The target was a bacterial cytidyltransferase-like domain-containing protein.

Target sequence: MANVGVIAGNFDVIHPGYIFMFNECKKHCDTLLLLLHDDPSIERPDKIKPILSLEERIMVLSSLKQIDQIITYQTESDLYKILKETKIQIRFLGDDYKGKSFTGDDLDLPIHYLDRSHGWSTTKFKKLISDTV

Starting minibinder sequence: GPPTAPELYQAALSDDDDEFAGAKRRSYRAAEEGDPDQARAADAMQELRDRLSPEGRRALLSLLRRHVLA

The two are predicted to dock like this:
């Protein structure tokens, strides 16, 4: 039986940290499902709207060999439904979620917490590339 | 000196293997001269390049130029 893993997020402008993260995911599953959040700022105005459109992010993410399927979602309720209705063997979360609540935490899915020690972050990366002339 | 982060990133996404090889050499030289983060950056960008198809690299570079670097 194929071991299905899932990771959710914005995946806006990819950088090597995302590649390290997906590589880690693939060590624990045969099929990696990426749950792509269109725009978190609609429900949570304090969240940053992604730089790339949903279509643009799909175009880039579809080119990555580690990602087997992309499923888009709009709301946290949509995410919950996908997590509940999909046969998932493992869910991936950043280790910054340890001890915190998150969508679907009541579904008792096995969780692998991803190592974030490599130092790459979306905020740091966006700042570095925005300083380019 | 070493490439800037945007230079290294753009070189990693380009179709020109010699451009990226040159940028990596500058990073590795800087690491030998006392800036070890430069080697880690070059290795990370190599991994990014390896995981993207050529089409994916071109798409990402085009989108970055339109949305971030423009």
């Amino acid at each position: 039986m194929a071991n299905v893993g899932v990771i959710a997020g914005n995946f806006d402008v990819i950088h090597p940290g995302y590649i390290f993260m997906f590589n880690e995911c693939k060590k624990h599953c045969d099929t990696l499902l990426l749950l792509l959040h269109d725009d978190p700022s609609i429900e949570r105005p304090d969240k940053i709207k992604p730089i790339l459109s949903l279509e643009e992010r799909i175009m880039v993410l579809s080119s990555l060999k580690q990602i087997d399927q992309i499923i888009t979602y709009q709301t946290e309720s949509d995410l919950y439904k996908i997590l509940k209705e999909t046969k998932i063997q493992i869910r991936f979360l950043g280790d910054d979620y340890k001890g915190k609540s998150f969508t679907g935490d009541d579904l008792d899915l096995p969780i692998h917490y991803l190592d974030r020690s490599h130092g790459w972050s979306t905020t740091k990366f966006k700042k570095l590339i925005s300083d380019t002339v | 000196g070493p490439p800037t982060a945007p230079e290294l990133y753009q070189a990693a996404l380009s179709d020109d293997d010699d451009e990226f090889a040159g940028a990596k050499r500058r990073s590795y030289r800087a690491a030998e001269e006392g800036d070890p983060d430069q080697a880690r950056a070059a290795d990370a960008m190599q991994e990014l390049r390896d995981r993207l198809s050529p089409e994916g690299r071109r798409a990402l570079l085009s989108l970055l130029r339109r949305h971030v670097l423009a």

All structures and outcomes here were predicted by computation, and none was measured in an experiment.

## Step 1: E47T

E47T weakened the modelled interaction relative to the starting design, which remained the parent. In binder helix 3, Glu47 had rested against the target's Ile19 and Phe20 and hydrogen bonded to its Asn23. The variant could not be placed reliably, so its contacts were uncertain, but threonine may have been too short to reach those partners.

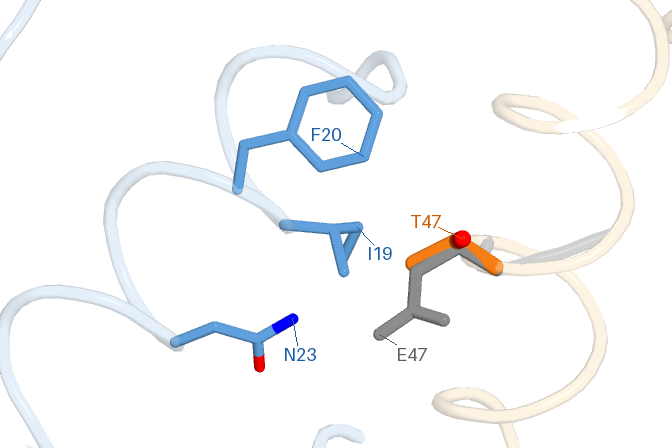
E47T is overlaid on the parent's pose beside target Ile19, Phe20 and Asn23, with the old side chain gray, the new one orange and target residues blue. The close-ups each come from a single predicted structure, whose polar contacts are dashed; some don't hold up in repeat predictions, and the text doesn't count them.

## Step 2: L52R

With L52R, the design was expected to be a much weaker binder. The binder's Leu52, in the loop between helices 3 and 4, had lain against target Leu64. No dependable pose emerged with arginine. A plausible cause was the cost of pushing a charged group into a hydrophobic contact.

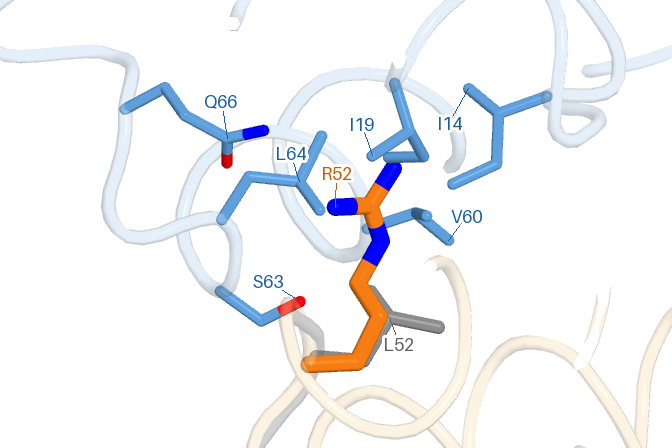
L52R is overlaid on the parent's pose near target Ile14, Ile19, Val60 and Leu64.

## Step 3: A5V

A5V made the modelled interaction much stronger, and the variant became the parent. Ala5, in binder helix 1, had only grazed target Leu128, whereas valine packed against both Leu128 and Trp120 of the target. Its extra methyl groups probably filled space beside these hydrophobic side chains that alanine had left open.

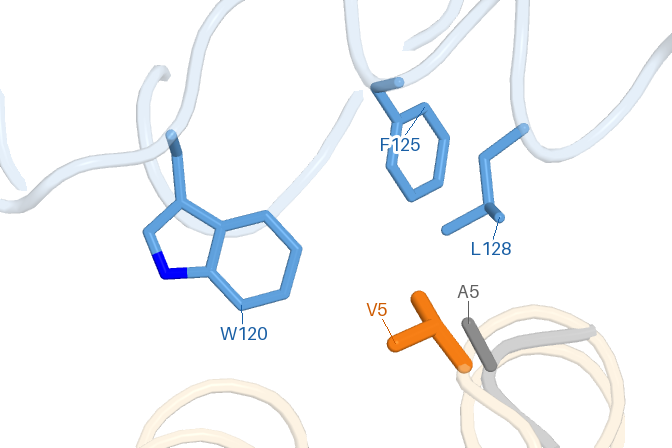
A5V is shown with target Trp120, Phe125 and Leu128.

## Step 4: E47F

The modelled interaction became much weaker with E47F, and the substitution was dropped. Phenylalanine might seem a natural partner for target Ile19 and Phe20, but it could not replace the glutamate's hydrogen bond to target Asn23, and its pose was too uncertain to interpret. Since threonine had also lost ground, the position seemed to suit a flexible stem with a polar tip.

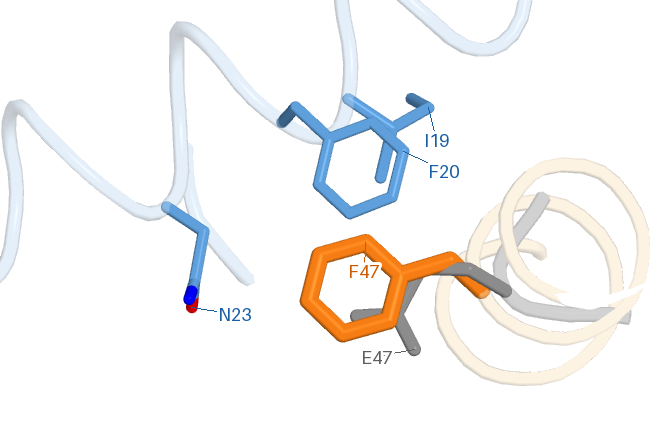
E47F is shown with target Ile19, Phe20 and Asn23.

## Step 5: H67Y

H67Y was expected to give a weaker binder and was not kept. His67, in binder helix 4, had packed against the target's Ile51, Leu52 and Glu56, and had hydrogen bonded to that glutamate. Tyrosine retained only the contact with Ile51. Although it can also donate a hydrogen bond, its hydroxyl lies farther from the backbone than histidine's ring nitrogens, which probably spoiled the geometry.

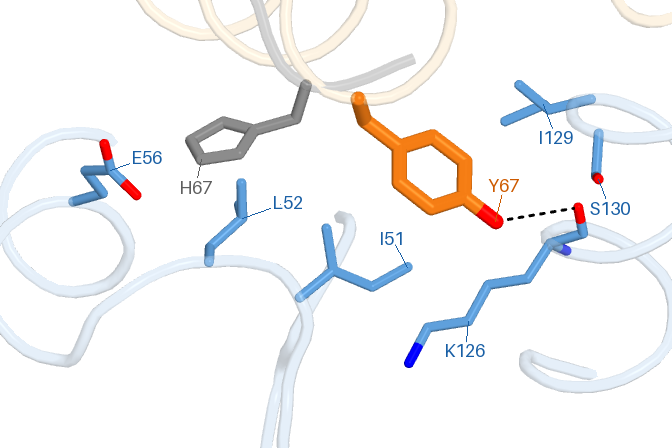
H67Y appears among target residues including Ile51, Leu52 and Glu56.

## Step 6: A41D

A41D strengthened the modelled interaction and was carried forward alongside A5V. Ala41, in binder helix 3, had made no consistent contact with the target, and aspartate merely brushed target Trp120. A charged side chain can stay solvated at the edge of an interface, but so light a contact did not explain the gain.

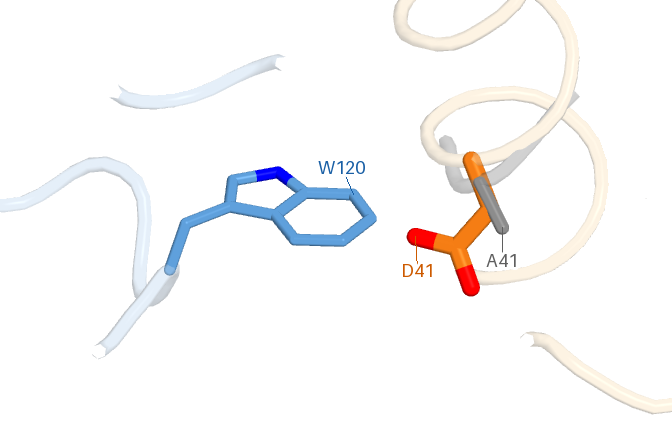
A41D is shown beside target Trp120.

## Step 7: H67E/L69Y

Together, H67E/L69Y weakened the modelled interaction, so neither helix 4 substitution was kept. Glu67 still met target Ile51 but lost histidine's contacts with target Leu52 and Glu56, including the hydrogen bond. The binder's Leu69 had lain against target Ile129 and Val133, while Tyr69 found no lasting partner. Between them, binder Val68 shifted from target Ile51 and Ile129 to Val133. Repulsion between the glutamates and poorer packing at the helix end were both plausible causes, and the paired change could not separate them.

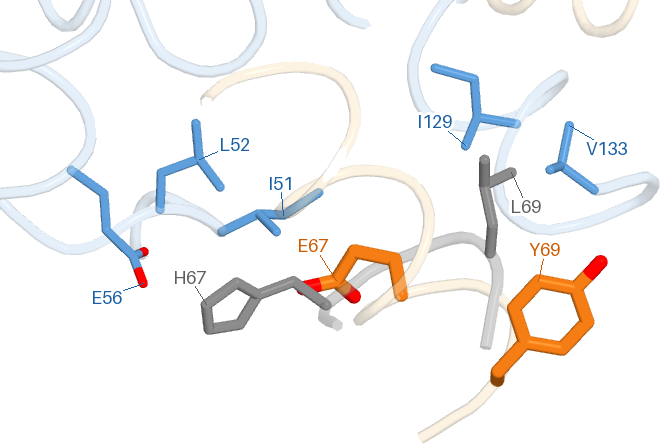
H67E/L69Y is shown with target Ile51, Leu52, Glu56, Ile129 and Val133.

## Step 8: H67F

A much weaker binder was expected from H67F, and histidine stayed. Phenylalanine kept the contact with target Ile51 but gave up target Leu52 and Glu56, and its ring had no donor for the hydrogen bond. Binder Pro6 also parted from target Ile129, and binder Val68 from target Ile51. Tyrosine, glutamate and phenylalanine had all lost the same partners, suggesting that histidine's compact shape and polarity mattered together.

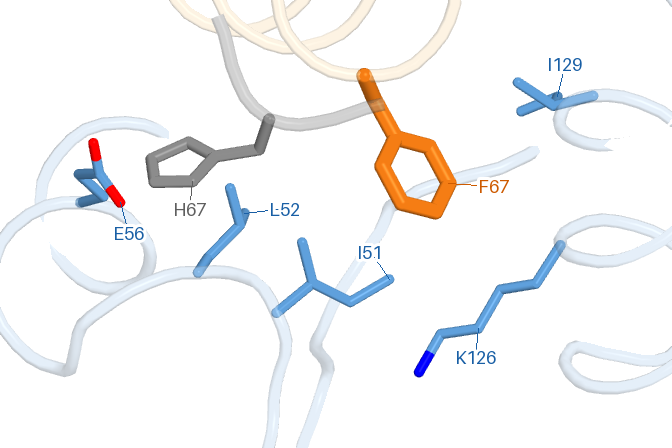
H67F appears with target Ile51, Leu52, Glu56, Lys126 and Ile129.

## Step 9: R51S

The modelled interaction grew stronger with R51S, which joined the parent. At the end of binder helix 3, Arg51 had contacted target Ile19 and Gln66 and hydrogen bonded to target Asn23. Serine gave up that bond but stayed against Ile19, hydrogen bonded to Gln66 and formed a backbone-to-backbone hydrogen bond with target Lys65. Nearby, the backbones of binder Ser53 and target Ser63 also became hydrogen bonded. The smaller side chain probably let the main chains approach closely enough to pair.

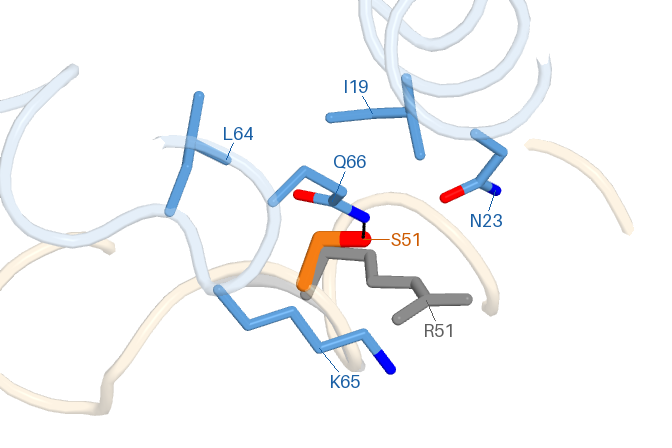
R51S is shown with target Ile19, Asn23, Leu64, Lys65 and Gln66.

## Step 10: D50E

D50E left the modelled interaction essentially unchanged, and the parent kept aspartate. At this position in binder helix 3, either residue only skimmed target Lys65. The longer side chain preserved the charge and added no contact, consistent with a peripheral role.

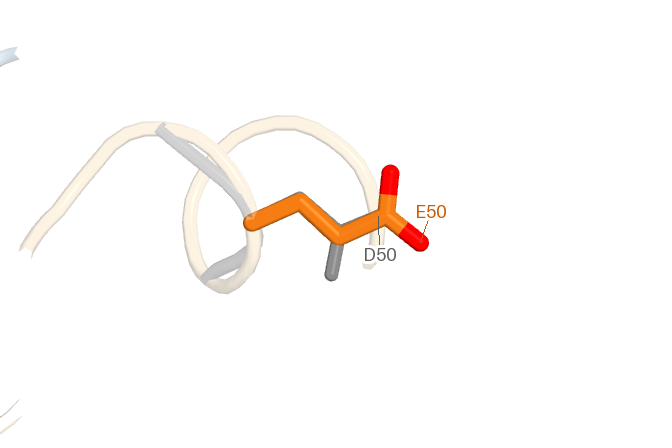
D50E is shown with no target residue near enough to be drawn.

## Step 11: L64P

The L64P variant was expected to be a much weaker binder and was set aside. The binder's Leu64, in helix 4, had leaned on target Ile129, whereas proline made no stable contact. Binder His67 also lost its packing and hydrogen bond with target Glu56, and the backbone bond between binder Ser53 and target Ser63 disappeared. Proline lacks the amide hydrogen that a helix relies on, so distortion of helix 4 could account for these wider losses.

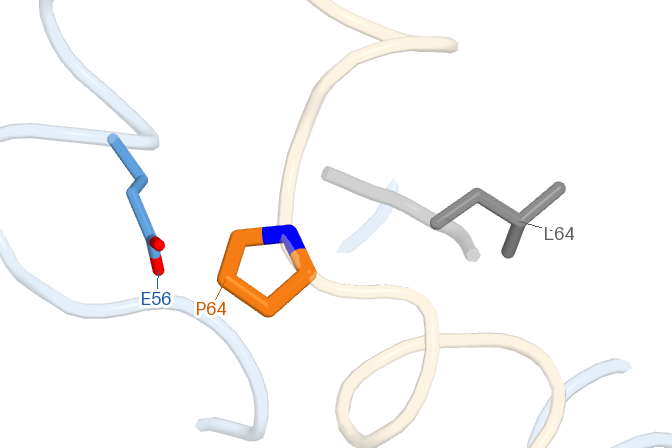
L64P is shown with target Glu56, with the parent binder overlaid on the new pose.

## Step 12: G56S

G56S greatly weakened the modelled interaction, so glycine was retained. Gly56, early in binder helix 4, had made only glancing contact with target Ser63. Serine hydrogen bonded to that residue, but binder Ser51 lost its bonds to target Lys65 and Gln66, and binder Ser53 lost its backbone bond to target Ser63. Even a small side chain apparently disturbed the close fit gained with R51S, at a cost the new hydrogen bond did not repay.

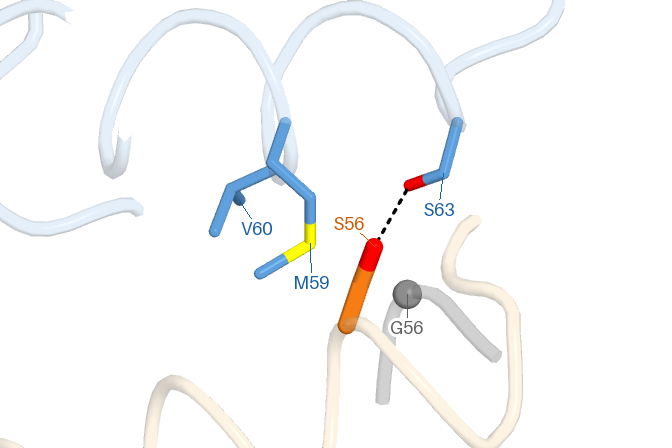
G56S is shown beside target Met59, Val60 and Ser63.

## Step 13: Y9M

With Y9M, the design was expected to bind about as well as the parent, which stayed in place. Tyr9, in binder helix 1, had hydrogen bonded to the backbone of target Ile14 and packed against target Phe125 and Ile129. Methionine kept only the Phe125 contact, and binder Val68 lost touch with target Ser130. That these losses made so little difference suggested that hydrophobic contact with Phe125 might be enough here.

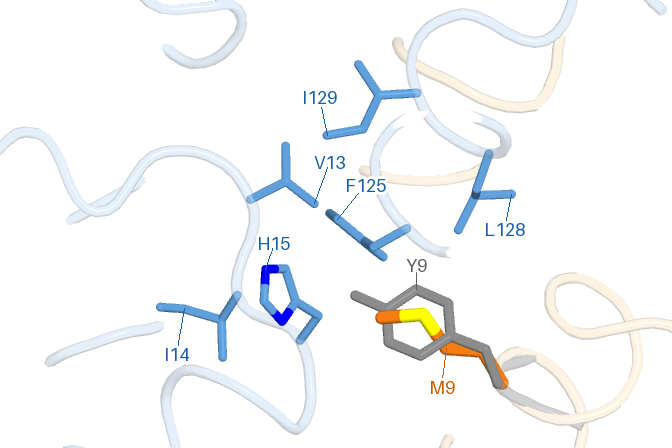
Y9M appears among target residues including Ile14, Phe125 and Ile129.

## Step 14: A44F

A44F produced a weaker modelled interaction and was not carried forward. Ala44, in binder helix 3, had nestled among the target's Pro16, Phe20 and Trp120. Phenylalanine still touched Pro16 and Trp120 but lost Phe20. Alanine probably already fitted the available space, leaving little room for a ring despite the aromatic surroundings.

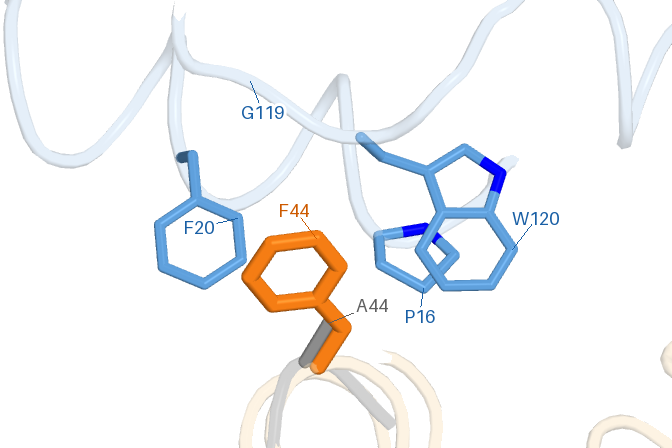
A44F is shown with target Pro16, Phe20, Gly119 and Trp120.

## Step 15: P6T/L64F

P6T/L64F was expected to make a stronger binder, and both substitutions entered the parent. In binder helix 1, Pro6 had packed against target Leu128, Ile129 and Thr132, whereas threonine only brushed Leu128 and Ile129. In helix 4, Phe64 met target Ile129 as leucine had. Elsewhere, the binder's Val5, Tyr9 and Glu47 lost contact with the target's Trp120, Ile129 and Ile19, respectively. These contacts did not explain the improvement, and neither substitution was tested alone, so neither could take the credit.

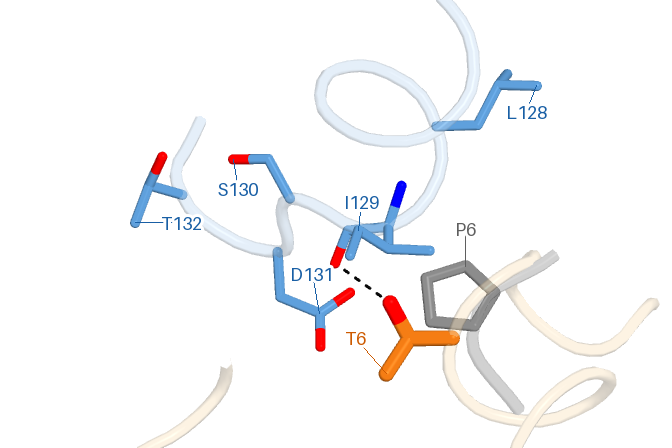
P6T is shown beside the target stretch from Leu128 to Thr132.

## Step 16: L60F

The modelled interaction got weaker with L60F, and leucine was retained. Leu60, in binder helix 4, had sat against target Ile14 and Val60. Phenylalanine kept those partners and reached target Val13, as did binder Phe64, but binder Leu63 lost its contact with target Leu52. The larger ring may have nudged the helix out of its best fit, outweighing the added contacts.

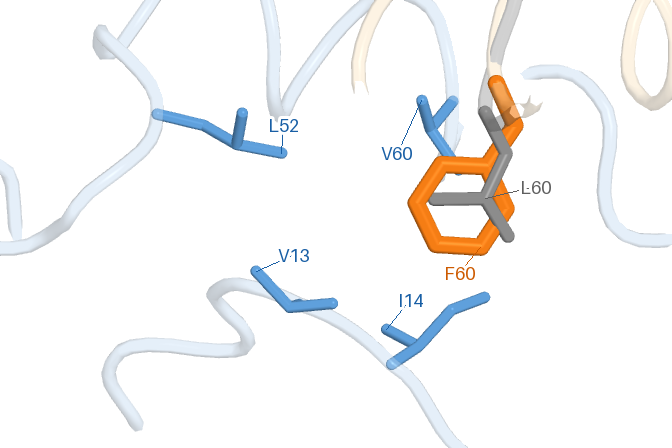
L60F is shown with target Val13, Ile14, Leu52 and Val60.

## The best design and what the target favored

The best design of the series came from step 15 and carried A5V/P6T/A41D/R51S/L64F. It was expected to be a much stronger binder than the starting design, and its interface was predicted with confidence.

Final sequence: GPPTVTELYQAALSDDDDEFAGAKRRSYRAAEEGDPDQARDADAMQELRDSLSPEGRRALLSLFRRHVLA

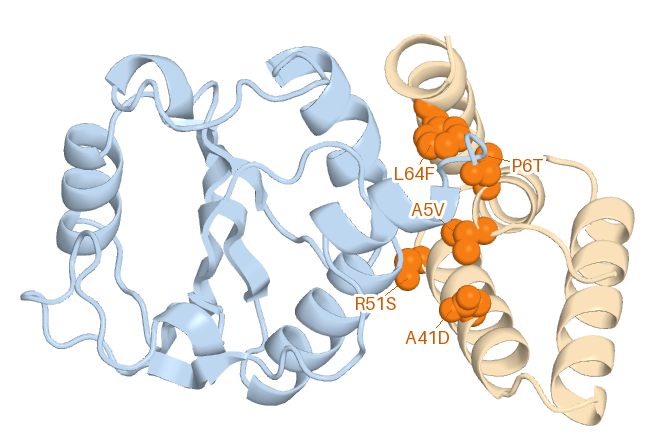
The whole final complex is shown with the target pale blue, the binder pale orange and the side chains that differ from the start as orange spheres.

The predictions favored hydrophobic side chains sized to their sites. In binder helix 1, valine at position 5, against target Leu128, did much better than alanine, while position 9 accepted tyrosine or methionine against target Phe125. In helix 3, Ala44, Met45 and Leu48 together covered the target's Ile14, Pro16, Ile19, Phe20 and Trp120, and Leu52 in the following loop met target Leu64. In helix 4, Ala59, Leu60 and Leu63 lay along the target's Ile14, Leu52, Glu56, Met59 and Val60. Binder positions 45, 48, 59 and 63 were never varied, so only their contacts supported their roles.

Among polar residues, the predictions favored the binder's His67, hydrogen bonded to target Glu56, which also formed a salt bridge with binder Arg66. They favored a small serine at binder position 51 and glycine at 56, a combination that allowed backbone pairing with target Ser63 and Lys65. Glutamate was the best residue tried at binder position 47, although it finally contacted only target Phe20. Binder Asp41 helped for unclear reasons, and Thr6 and Phe64 were supported only as a pair.

The binder changes that the predictions argued against were a bulky ring at 44, 47 or 60, threonine at 47, arginine at 52, even a small serine at 56, proline within helix 4 at 64, and replacements for His67 that gave up its hold on target Leu52 and Glu56.